# A nanobody against Ribonuclease H

The starting design is a 122-residue nanobody modelled against Ribonuclease H, an enzyme that cleaves the RNA of RNA–DNA hybrids.

Target sequence: MYQKIKIFTDGSCLGNPGPGGYGVILYYKKYIKEFSAGYKLTTNNRMELMAAIVALEAIKKPCKIIINTDSLYVIQGLTQWIHNWKQNDWKSIKNKSIKNIDLWQRLDIAITPHILRYKWLKGHSGHPENDRCNKLAQIAANNPKYDDILCIKNHII

Starting nanobody: QVQLVESGGGLVQAGGSLRLSCAASGRTSSIYSMGWFRQAPGKERDIVAAINTSSGGAYYADSVKGRFTISRDNAKNTVYLQMNSLKPEDTAVYYCNAKSWTGDGIGTELSWGQGTQVTVSS

Backbone model:
């Protein structure tokens, strides 16, 4: 039967594009696990997507998952934009490339086994878990160790 | 408001194969995952496999990995479960499932088929 998991996510970027990071807190019963990573050149939206992706990929078995995020970008993409992108075989209306398509496709795959619910957290509203995710993301952004390869490739030209 | 219709169940000898089909109709644009669950007598309904409705990425329960394959046709409204090397332990009612975003965009709505019986005899 499905286990229940609560996730909090946040992304941060020092400049957009610039150094960035994500923070994740995962609650399972009495267990708490935290994730973070920093990227040398990325965007805020990419870090918000990465937070959700990493959290979901860490869950090996199908679960009922509540994702708490202050990212309208992630919520609107999953609940609205992806439907249209899928119908158009991942092409934009004007046949232009979809921004962050690599991460959107990865996120779409990551949700496949799970039953998801999203809770939008209004930013700056004093949620301790979201504040902790933001701190994790900011610390990671200030000491970035990884390359966001596809962000680098897309922004060189 | 998704309707799911399964077909392809039946009686088969151990070691044999069956292919289940599930056709989705209605509000299919919000479906993000389709898959199969099964329920043996006296047991809980358990996930067997799931497939992403766009990329075709798949999840398999450990008990069926290497023997079962989930796939989706080009029309994106029908999924299949190819069941090879069937065992008596695979005997169950198999239910098609769809996971859809709700209209408010906050949660998931589950749709279920009526189920199709698979019986594997020794």
């Amino acid at each position: 039967m499905y286990q229940k998991i609560k996730i909090f996510t946040d992304g941060s970027c020092l400049g957009n594009p610039g150094p960035g990071g994500y923070g994740v807190i995962l609650y399972y019963k009495k267990y708490i696990k935290e994730f973070s990573a920093g990227y040398k050149l990325t965007t805020n939206n990419r870090m918000e997507l990465m937070a959700a992706i990493v959290a979901l990929e860490a869950i090996k078995k199908p679960c009922k998952i509540i994702i708490n995020t202050d990212s309208l970008y992630v919520i609107q993409g999953l609940t609205q934009w992806i439907h249209n992108w899928k119908q158009n075989d991942w092409k934009s209306i004007k046949n232009k490339s979809i921004k962050n398509i690599d991460l959107w496709q990865r996120l779409d795959i990551a949700i496949t086994p799970h039953i998801l619910r999203y809770k939008w957290l209004k930013g700056h509203s004093g949620h301790p878990e979201n504040d902790r995710c933001n701190k994790l993301a900011q610390i990671a952004a200030n000491n970035p160790k990884y390359d966001d390869i596809l962000c680098i490739k897309n922004h060189i030209i | 408001q998704v309707q799911l219709v399964e077909s392809g169940g039946g009686l088969v000898q151990a070691g044999g194969s069956l292919r289940l089909s599930c056709a989705a109709s209605g509000r299919t644009s919000s479906i993000y995952s389709m898959g199969w669950f099964r329920q043996a007598p006296g047991k809980e309904r358990d996930i067997v496999a799931a497939i992403n409705t766009s990329s075709g990425g798949a999840y398999y329960a450990d008990s069926v990995k290497g023997r079962f394959t989930i796939s989706r046709d080009n029309a994106k409204n029908t999924v299949y479960l190819q069941m090879n090397s069937l065992k008596p332990e695979d005997t169950a009612v198999y239910y098609c499932n769809a996971k859809s975003w709700t209209g408010d965009g906050i949660g998931t709505e589950l749709s279920w088929g009526q189920g199709t019986q698979v019986t594997v005899s020794s």

Numbering runs sequentially along each chain rather than by an antibody scheme. All structures and binding effects here are computed and would need confirming by experiment.

The nanobody's CDR3 pairs with the target strand spanning Ile115 to Tyr118. CDR1 and CDR2 lie against helical target residues, including His83, Lys86 and Asp108 to Thr112, while the framework meets target Met1, Tyr2 and Pro62. Every mutation is in the nanobody and is judged against the running best, initially this design.

## CDR1 and the CDR2 tip

Tyr32 in CDR1 packs against target Ile111 and hydrogen-bonds to the backbone of His114. What is the binding verdict on Tyr32Met?

Result: Unfavorable, with much weaker binding predicted and no reliable pose. Methionine is hydrophobic, but it lacks the ring and hydroxyl that probably anchor this position.

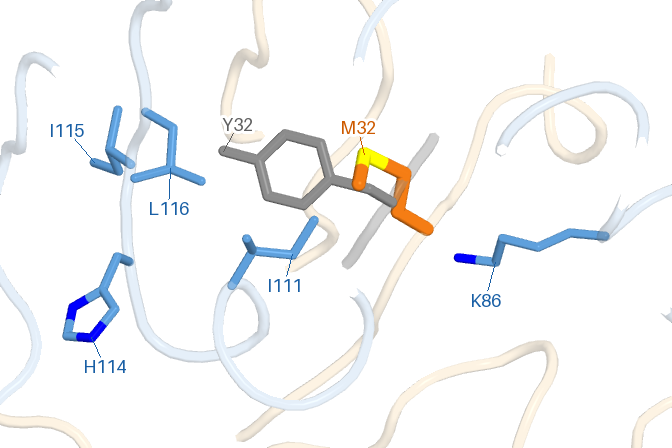
Tyr32Met near target Ile111 and His114, with the old side chain gray, the new one orange and target residues blue. The close-ups each come from a single predicted structure, whose polar contacts are dashed; the discussion ignores those that don't recur across predictions.

Ser30 in CDR1 only grazes target His83. Might Ser30Glu be expected to bind more poorly?

Result: No, binding should be similar. Glutamate rests against His83, but the added contact apparently earns little, and serine stays.

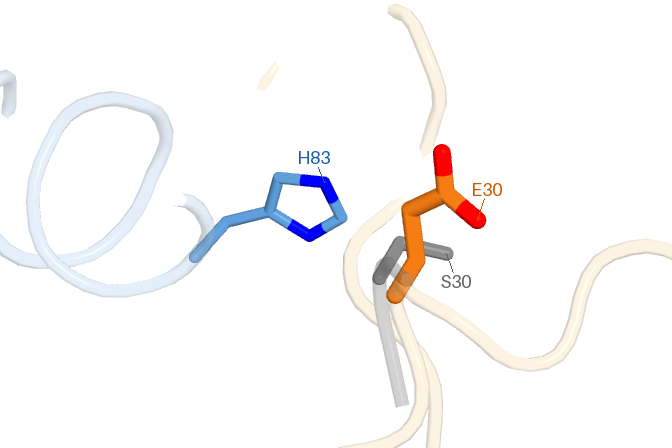
Ser30Glu beside target His83.

Ser54 in CDR2 touches target Lys86 and hydrogen-bonds to Trp90. Does Ser54Trp undermine what the running best does well?

Result: No, it is predicted to build on it, and this mutant becomes the running best. Tryptophan gives up that hydrogen bond but packs against target Lys86, Trp90 and Gln105. Its broad ring probably covers surface that serine leaves open.

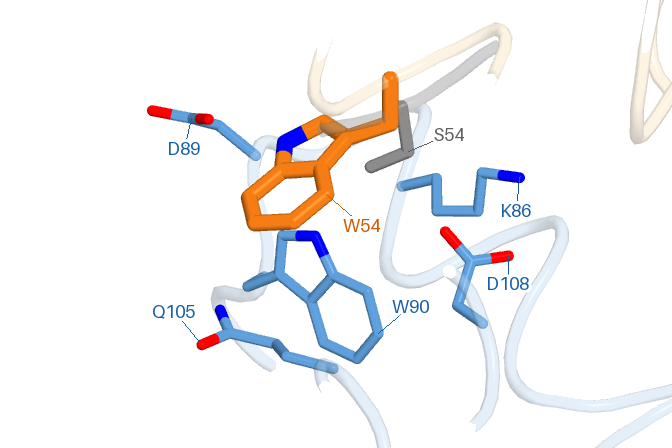
Ser54Trp among target Lys86, Trp90 and Gln105.

Trp54 now lies against those target residues. How does predicted affinity change with Trp54Met?

Result: It falls sharply, and no dependable pose emerges. A flexible hydrophobic chain seems a poor substitute for the flat, rigid ring.

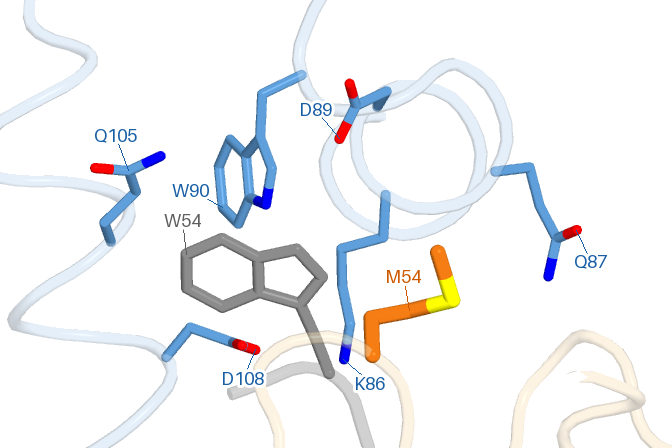
Trp54Met near target Lys86, Trp90 and Gln105.

With Trp54 in place, Ser30 still just brushes target His83. Could Ser30Glu weaken the interaction in this setting?

Result: Yes, it likely does. Glutamate scarcely reaches His83 here, and binder Tyr32 loses a hydrogen bond that the running best makes to the target Leu116 backbone. A mutation's effect can evidently depend on the rest of the design.

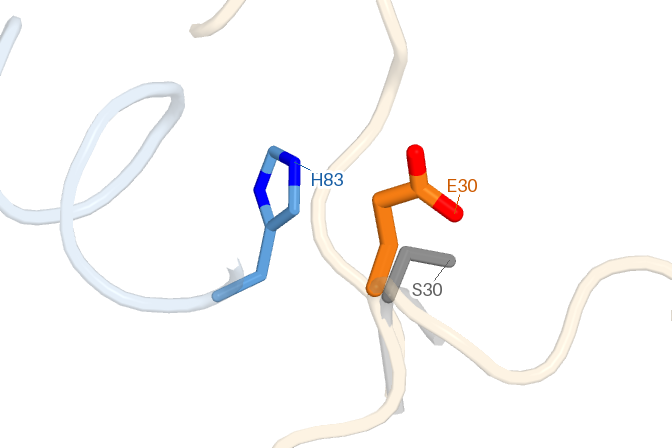
Ser30Glu next to target His83.

Tyr32 currently packs against target Ile111 and bonds to the backbones of His114 and Leu116. What is the verdict on Tyr32Ser?

Result: Strongly unfavorable for predicted binding, with no convincing pose. Serine keeps a hydroxyl but is presumably too short to place it where tyrosine does.

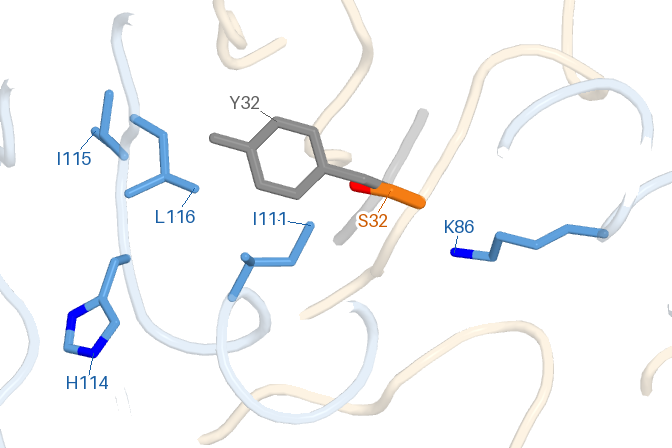
Tyr32Ser near target Ile111, His114 and Leu116.

## Around target Pro113, His114 and Ile115

Leu110 in CDR3 sits against target Ile115. Might Leu110His be expected to bind more poorly?

Result: Yes, far poorer binding is expected, and the pose is uncertain. A polar ring is probably a bad partner for isoleucine's hydrocarbon side chain.

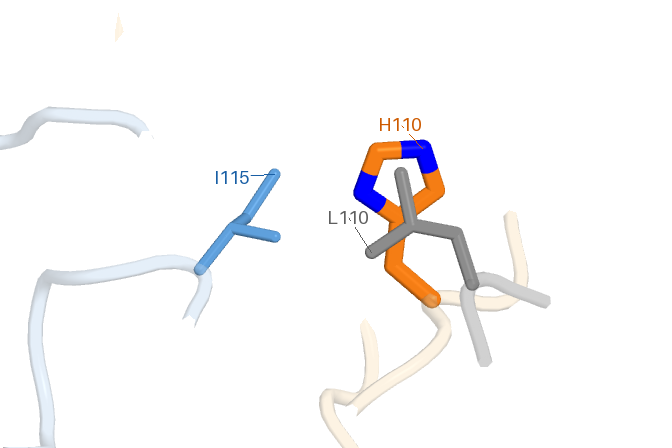
Leu110His beside target Ile115.

Tyr59 in CDR2 rests on target Pro62 and Pro113. Does Tyr59Asn undermine the running best?

Result: Yes, severely in the prediction, which yields no trustworthy pose. Aromatic rings stack well on prolines, and a small amide likely cannot replace that surface.

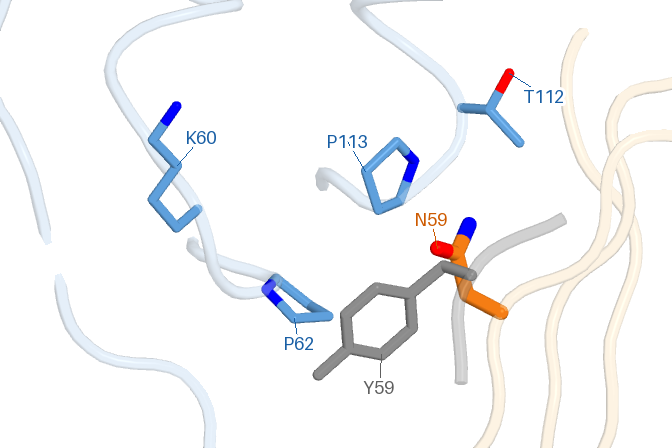
Tyr59Asn near target Pro62 and Pro113.

Lys99 in CDR3 packs against target His114 and Ile115 and bonds to the Thr112 backbone. What happens to predicted affinity with Lys99Ile?

Result: It falls. Isoleucine makes only glancing contact with these residues, suggesting that lysine's reach and polar tip matter. Binder Tyr32 and Thr53 also lose hydrogen bonds to target Leu116 and Lys86, respectively, and binder Thr108 slips off target Ile115.

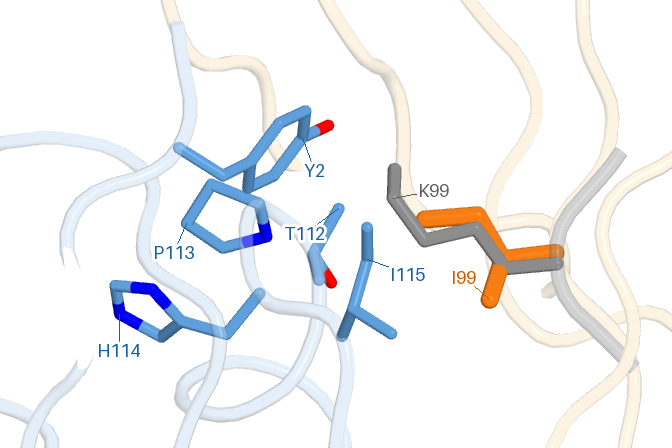
Lys99Ile near target Thr112, His114 and Ile115.

Tyr32 still links target Ile111 with the His114 and Leu116 backbones. Could Tyr32Lys weaken the interaction?

Result: Yes, it likely weakens it greatly, and the model settles on no clear pose. Lysine has length and can donate hydrogen bonds, but like methionine and serine it lacks the aromatic ring this site seems to need.

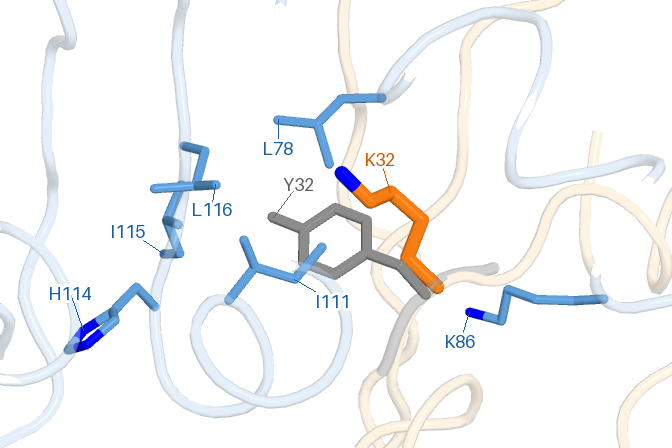
Tyr32Lys laid onto the earlier design's pose, near target Ile111, His114 and Leu116.

Lys99 retains its contacts with target Thr112, His114 and Ile115. What is the binding verdict on Lys99Pro?

Result: Unfavorable, with much weaker binding predicted and no credible pose. Proline lacks lysine's reach, as isoleucine does, and may also distort the base of CDR3.

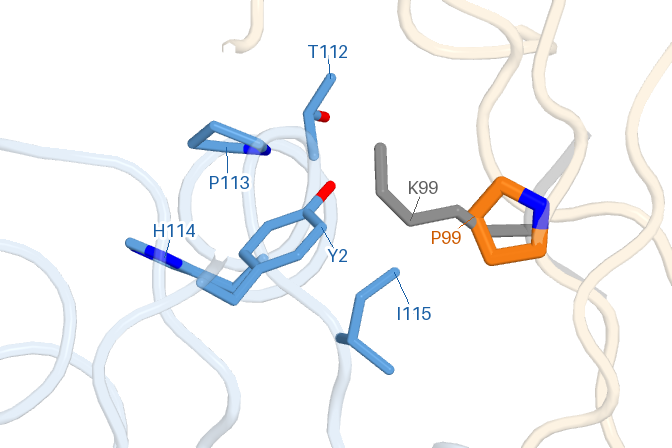
Lys99Pro near target Thr112, His114 and Ile115.

Leu110 still covers target Ile115. Might Leu110Thr be expected to bind more poorly?

Result: Yes, much poorer binding is expected, again without a reliable pose. Threonine is shorter and more polar. Together with histidine, it suggests a need for a well-fitting nonpolar side chain.

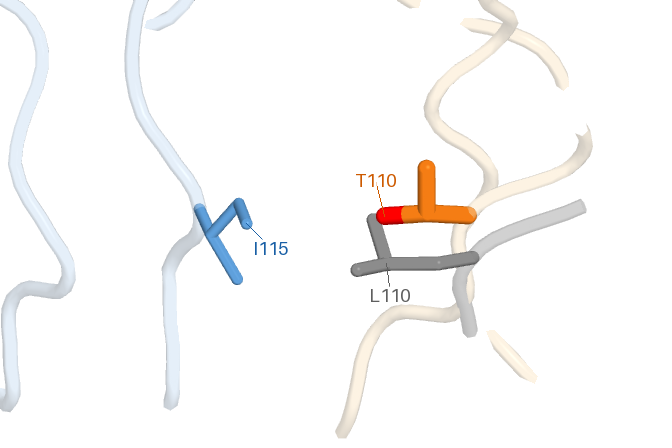
Leu110Thr beside target Ile115.

## The CDR3 strand and the CDR2 face

Ile106 in CDR3 pairs backbone to backbone with target Tyr118. Does Ile106Leu undermine the running best?

Result: No, it is predicted to improve on it greatly and is carried forward. Leucine keeps the pairing and packs against target Ile75, Leu78, Thr79 and Tyr118. Branching one carbon farther from the backbone probably lets it reach this largely hydrophobic patch. The gain comes although binder Tyr32 and Thr53 lose their bonds to target Leu116 and Lys86, and binder Lys99 leaves target Ile115.

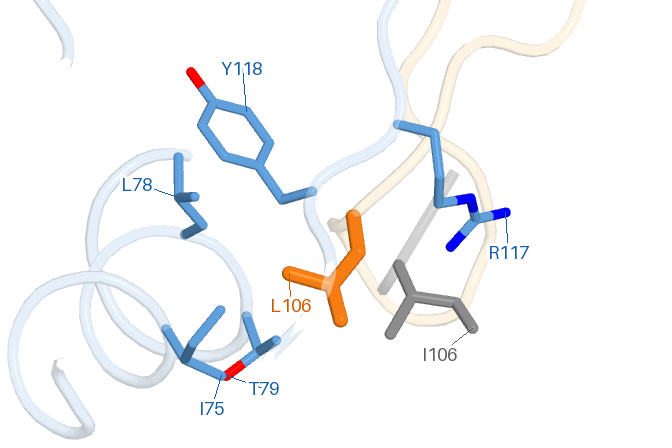
Ile106Leu among target Ile75, Leu78, Thr79 and Tyr118.

Gly57 in CDR2 hardly contacts target Thr112. How does Gly57Trp change predicted affinity?

Result: It rises, and this mutant becomes the running best. The ring lies on target Ile109 and Thr112, plausibly covering helix surface that glycine cannot. Binder Glu44 also gains contact with target Met1.

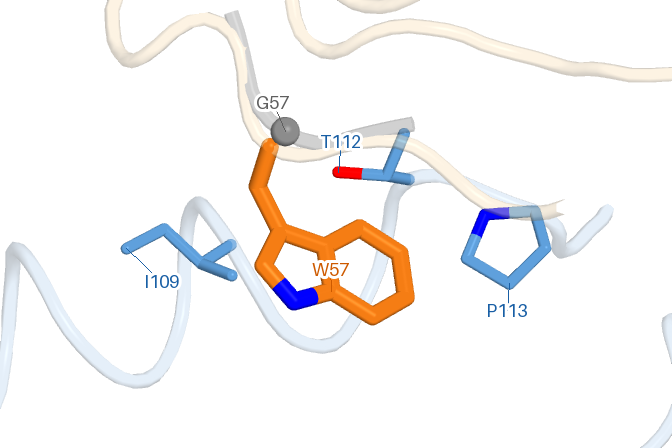
Gly57Trp near target Ile109 and Thr112.

Thr108 in CDR3 packs against target Ile115 and bonds to the Leu116 backbone through both its own backbone and its side chain. Could Thr108Val weaken the interaction?

Result: Yes, it likely weakens it considerably. Valine packs against Ile115 and Leu116, but the hydrogen bonds disappear. So do a salt bridge from binder Asp104 to target Arg117 and binder Leu106's contacts with target Leu78 and Thr79, despite some new packing elsewhere. Threonine's small, polar side chain may help seat the whole loop.

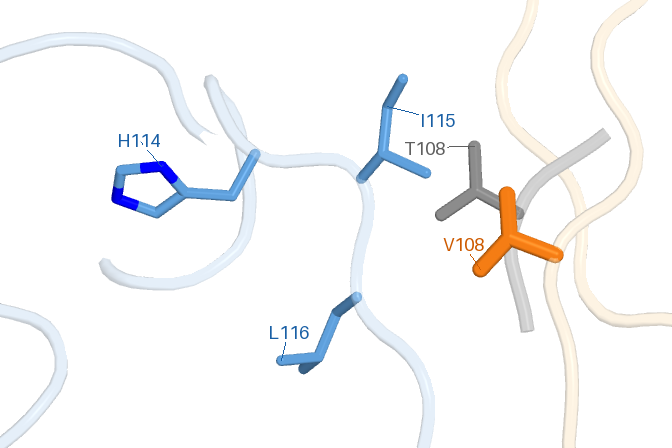
Thr108Val beside target Ile115 and Leu116.

Tyr59 continues to span target Pro62 and Pro113. What is the verdict on Tyr59Ser?

Result: Strongly unfavorable for predicted binding. Serine leaves Pro62 and only skims Pro113, so, as with asparagine, the missing ring is the likely cause. Binder Trp54 and Lys99 gain packing, but the Asp104 salt bridge goes, as do binder contacts from Glu44 to target Met1 and from Leu106 to target Leu78.

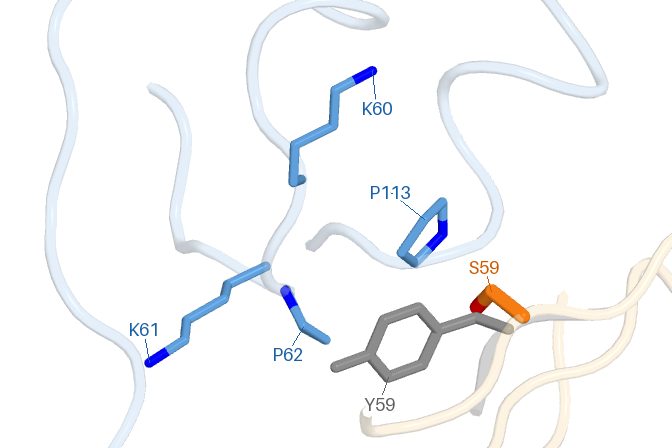
Tyr59Ser near target Pro62 and Pro113.

Trp54 now hydrogen-bonds to target Asp89 and packs against Trp90 and Gln105. Might Trp54Ala be expected to bind more poorly?

Result: Yes, poorer binding is expected. Alanine loses these contacts and merely brushes target Lys86 and Asp108. The larger methionine suffered a steeper drop in an earlier design, so tryptophan's advantage probably involves shape and hydrogen bonding as well as size.

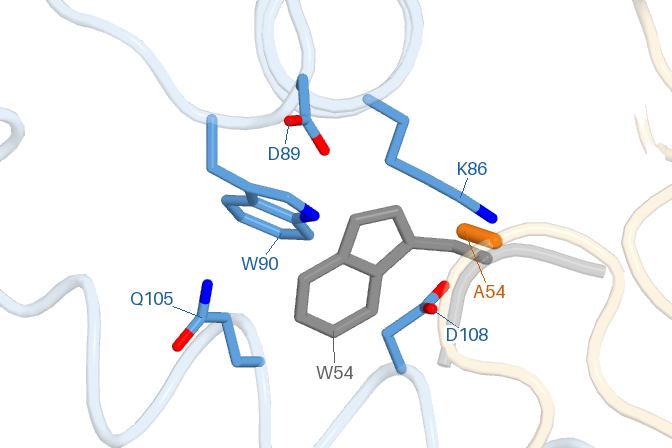
Trp54Ala near target Asp89, Trp90 and Gln105.

Thr108 still touches target Ile115 and bonds to the Leu116 backbone. Does Thr108His undermine the running best?

Result: Yes, it is predicted to do so heavily. Histidine keeps the Leu116 bonds, packs against target Ile115, Leu116 and Tyr118, and bonds to Tyr118, so its own contacts do not explain the drop. However, binder Trp101 loses target Tyr118, and, as with valine, the Asp104 salt bridge and Leu106's contact with target Leu78 vanish. The bulkier ring may unsettle its CDR3 neighbors.

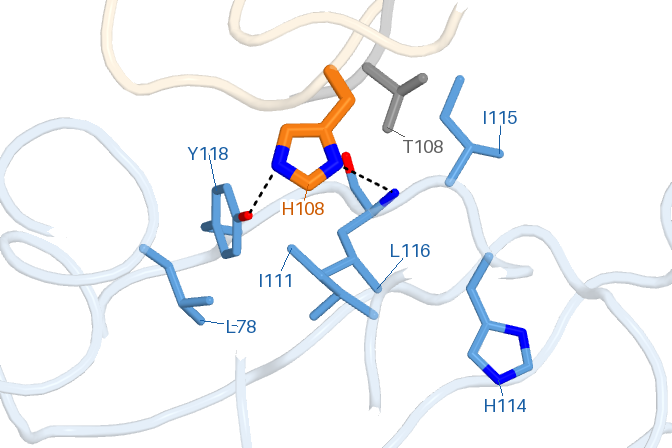
Thr108His among target Ile115, Leu116 and Tyr118.

## What the target wants

The best design overall is Ser54Trp + Gly57Trp + Ile106Leu. It has a confidently modelled interface and is predicted to bind much better than the start.

Final nanobody: QVQLVESGGGLVQAGGSLRLSCAASGRTSSIYSMGWFRQAPGKERDIVAAINTWSGWAYYADSVKGRFTISRDNAKNTVYLQMNSLKPEDTAVYYCNAKSWTGDGLGTELSWGQGTQVTVSS

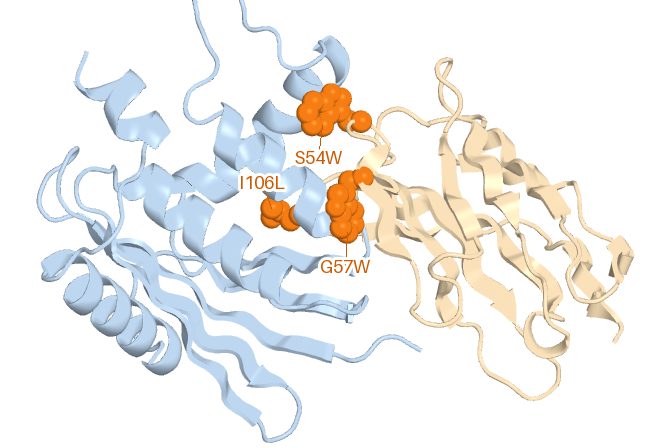
The whole final complex, with the target pale blue, the nanobody pale orange and the side chains that differ from the start as orange spheres.

The predictions favor a CDR3 paired with the target strand, with leucine at 106 reaching target Ile75, Leu78 and Thr79, threonine at 108 bonding to target Leu116, and leucine at 110 on target Ile115. Binder position 99 does best with long, polar lysine beside target His114. Binder Trp101 and Asp104 also contribute contacts but were never varied.

Elsewhere the predictions favor aromatic rings on the binder: Tyr32 against target Ile111, Trp54 against target Trp90 and Gln105, Trp57 over target Ile109 and Thr112, and Tyr59 across target Pro62 and Pro113.

They disfavor small or flexible replacements for those rings, polar residues at 110, isoleucine or proline at 99, and valine or histidine at 108, while glutamate at 30 offers no gain. Added contacts look most useful when they leave the CDR3 strand pairing and its neighboring packing intact.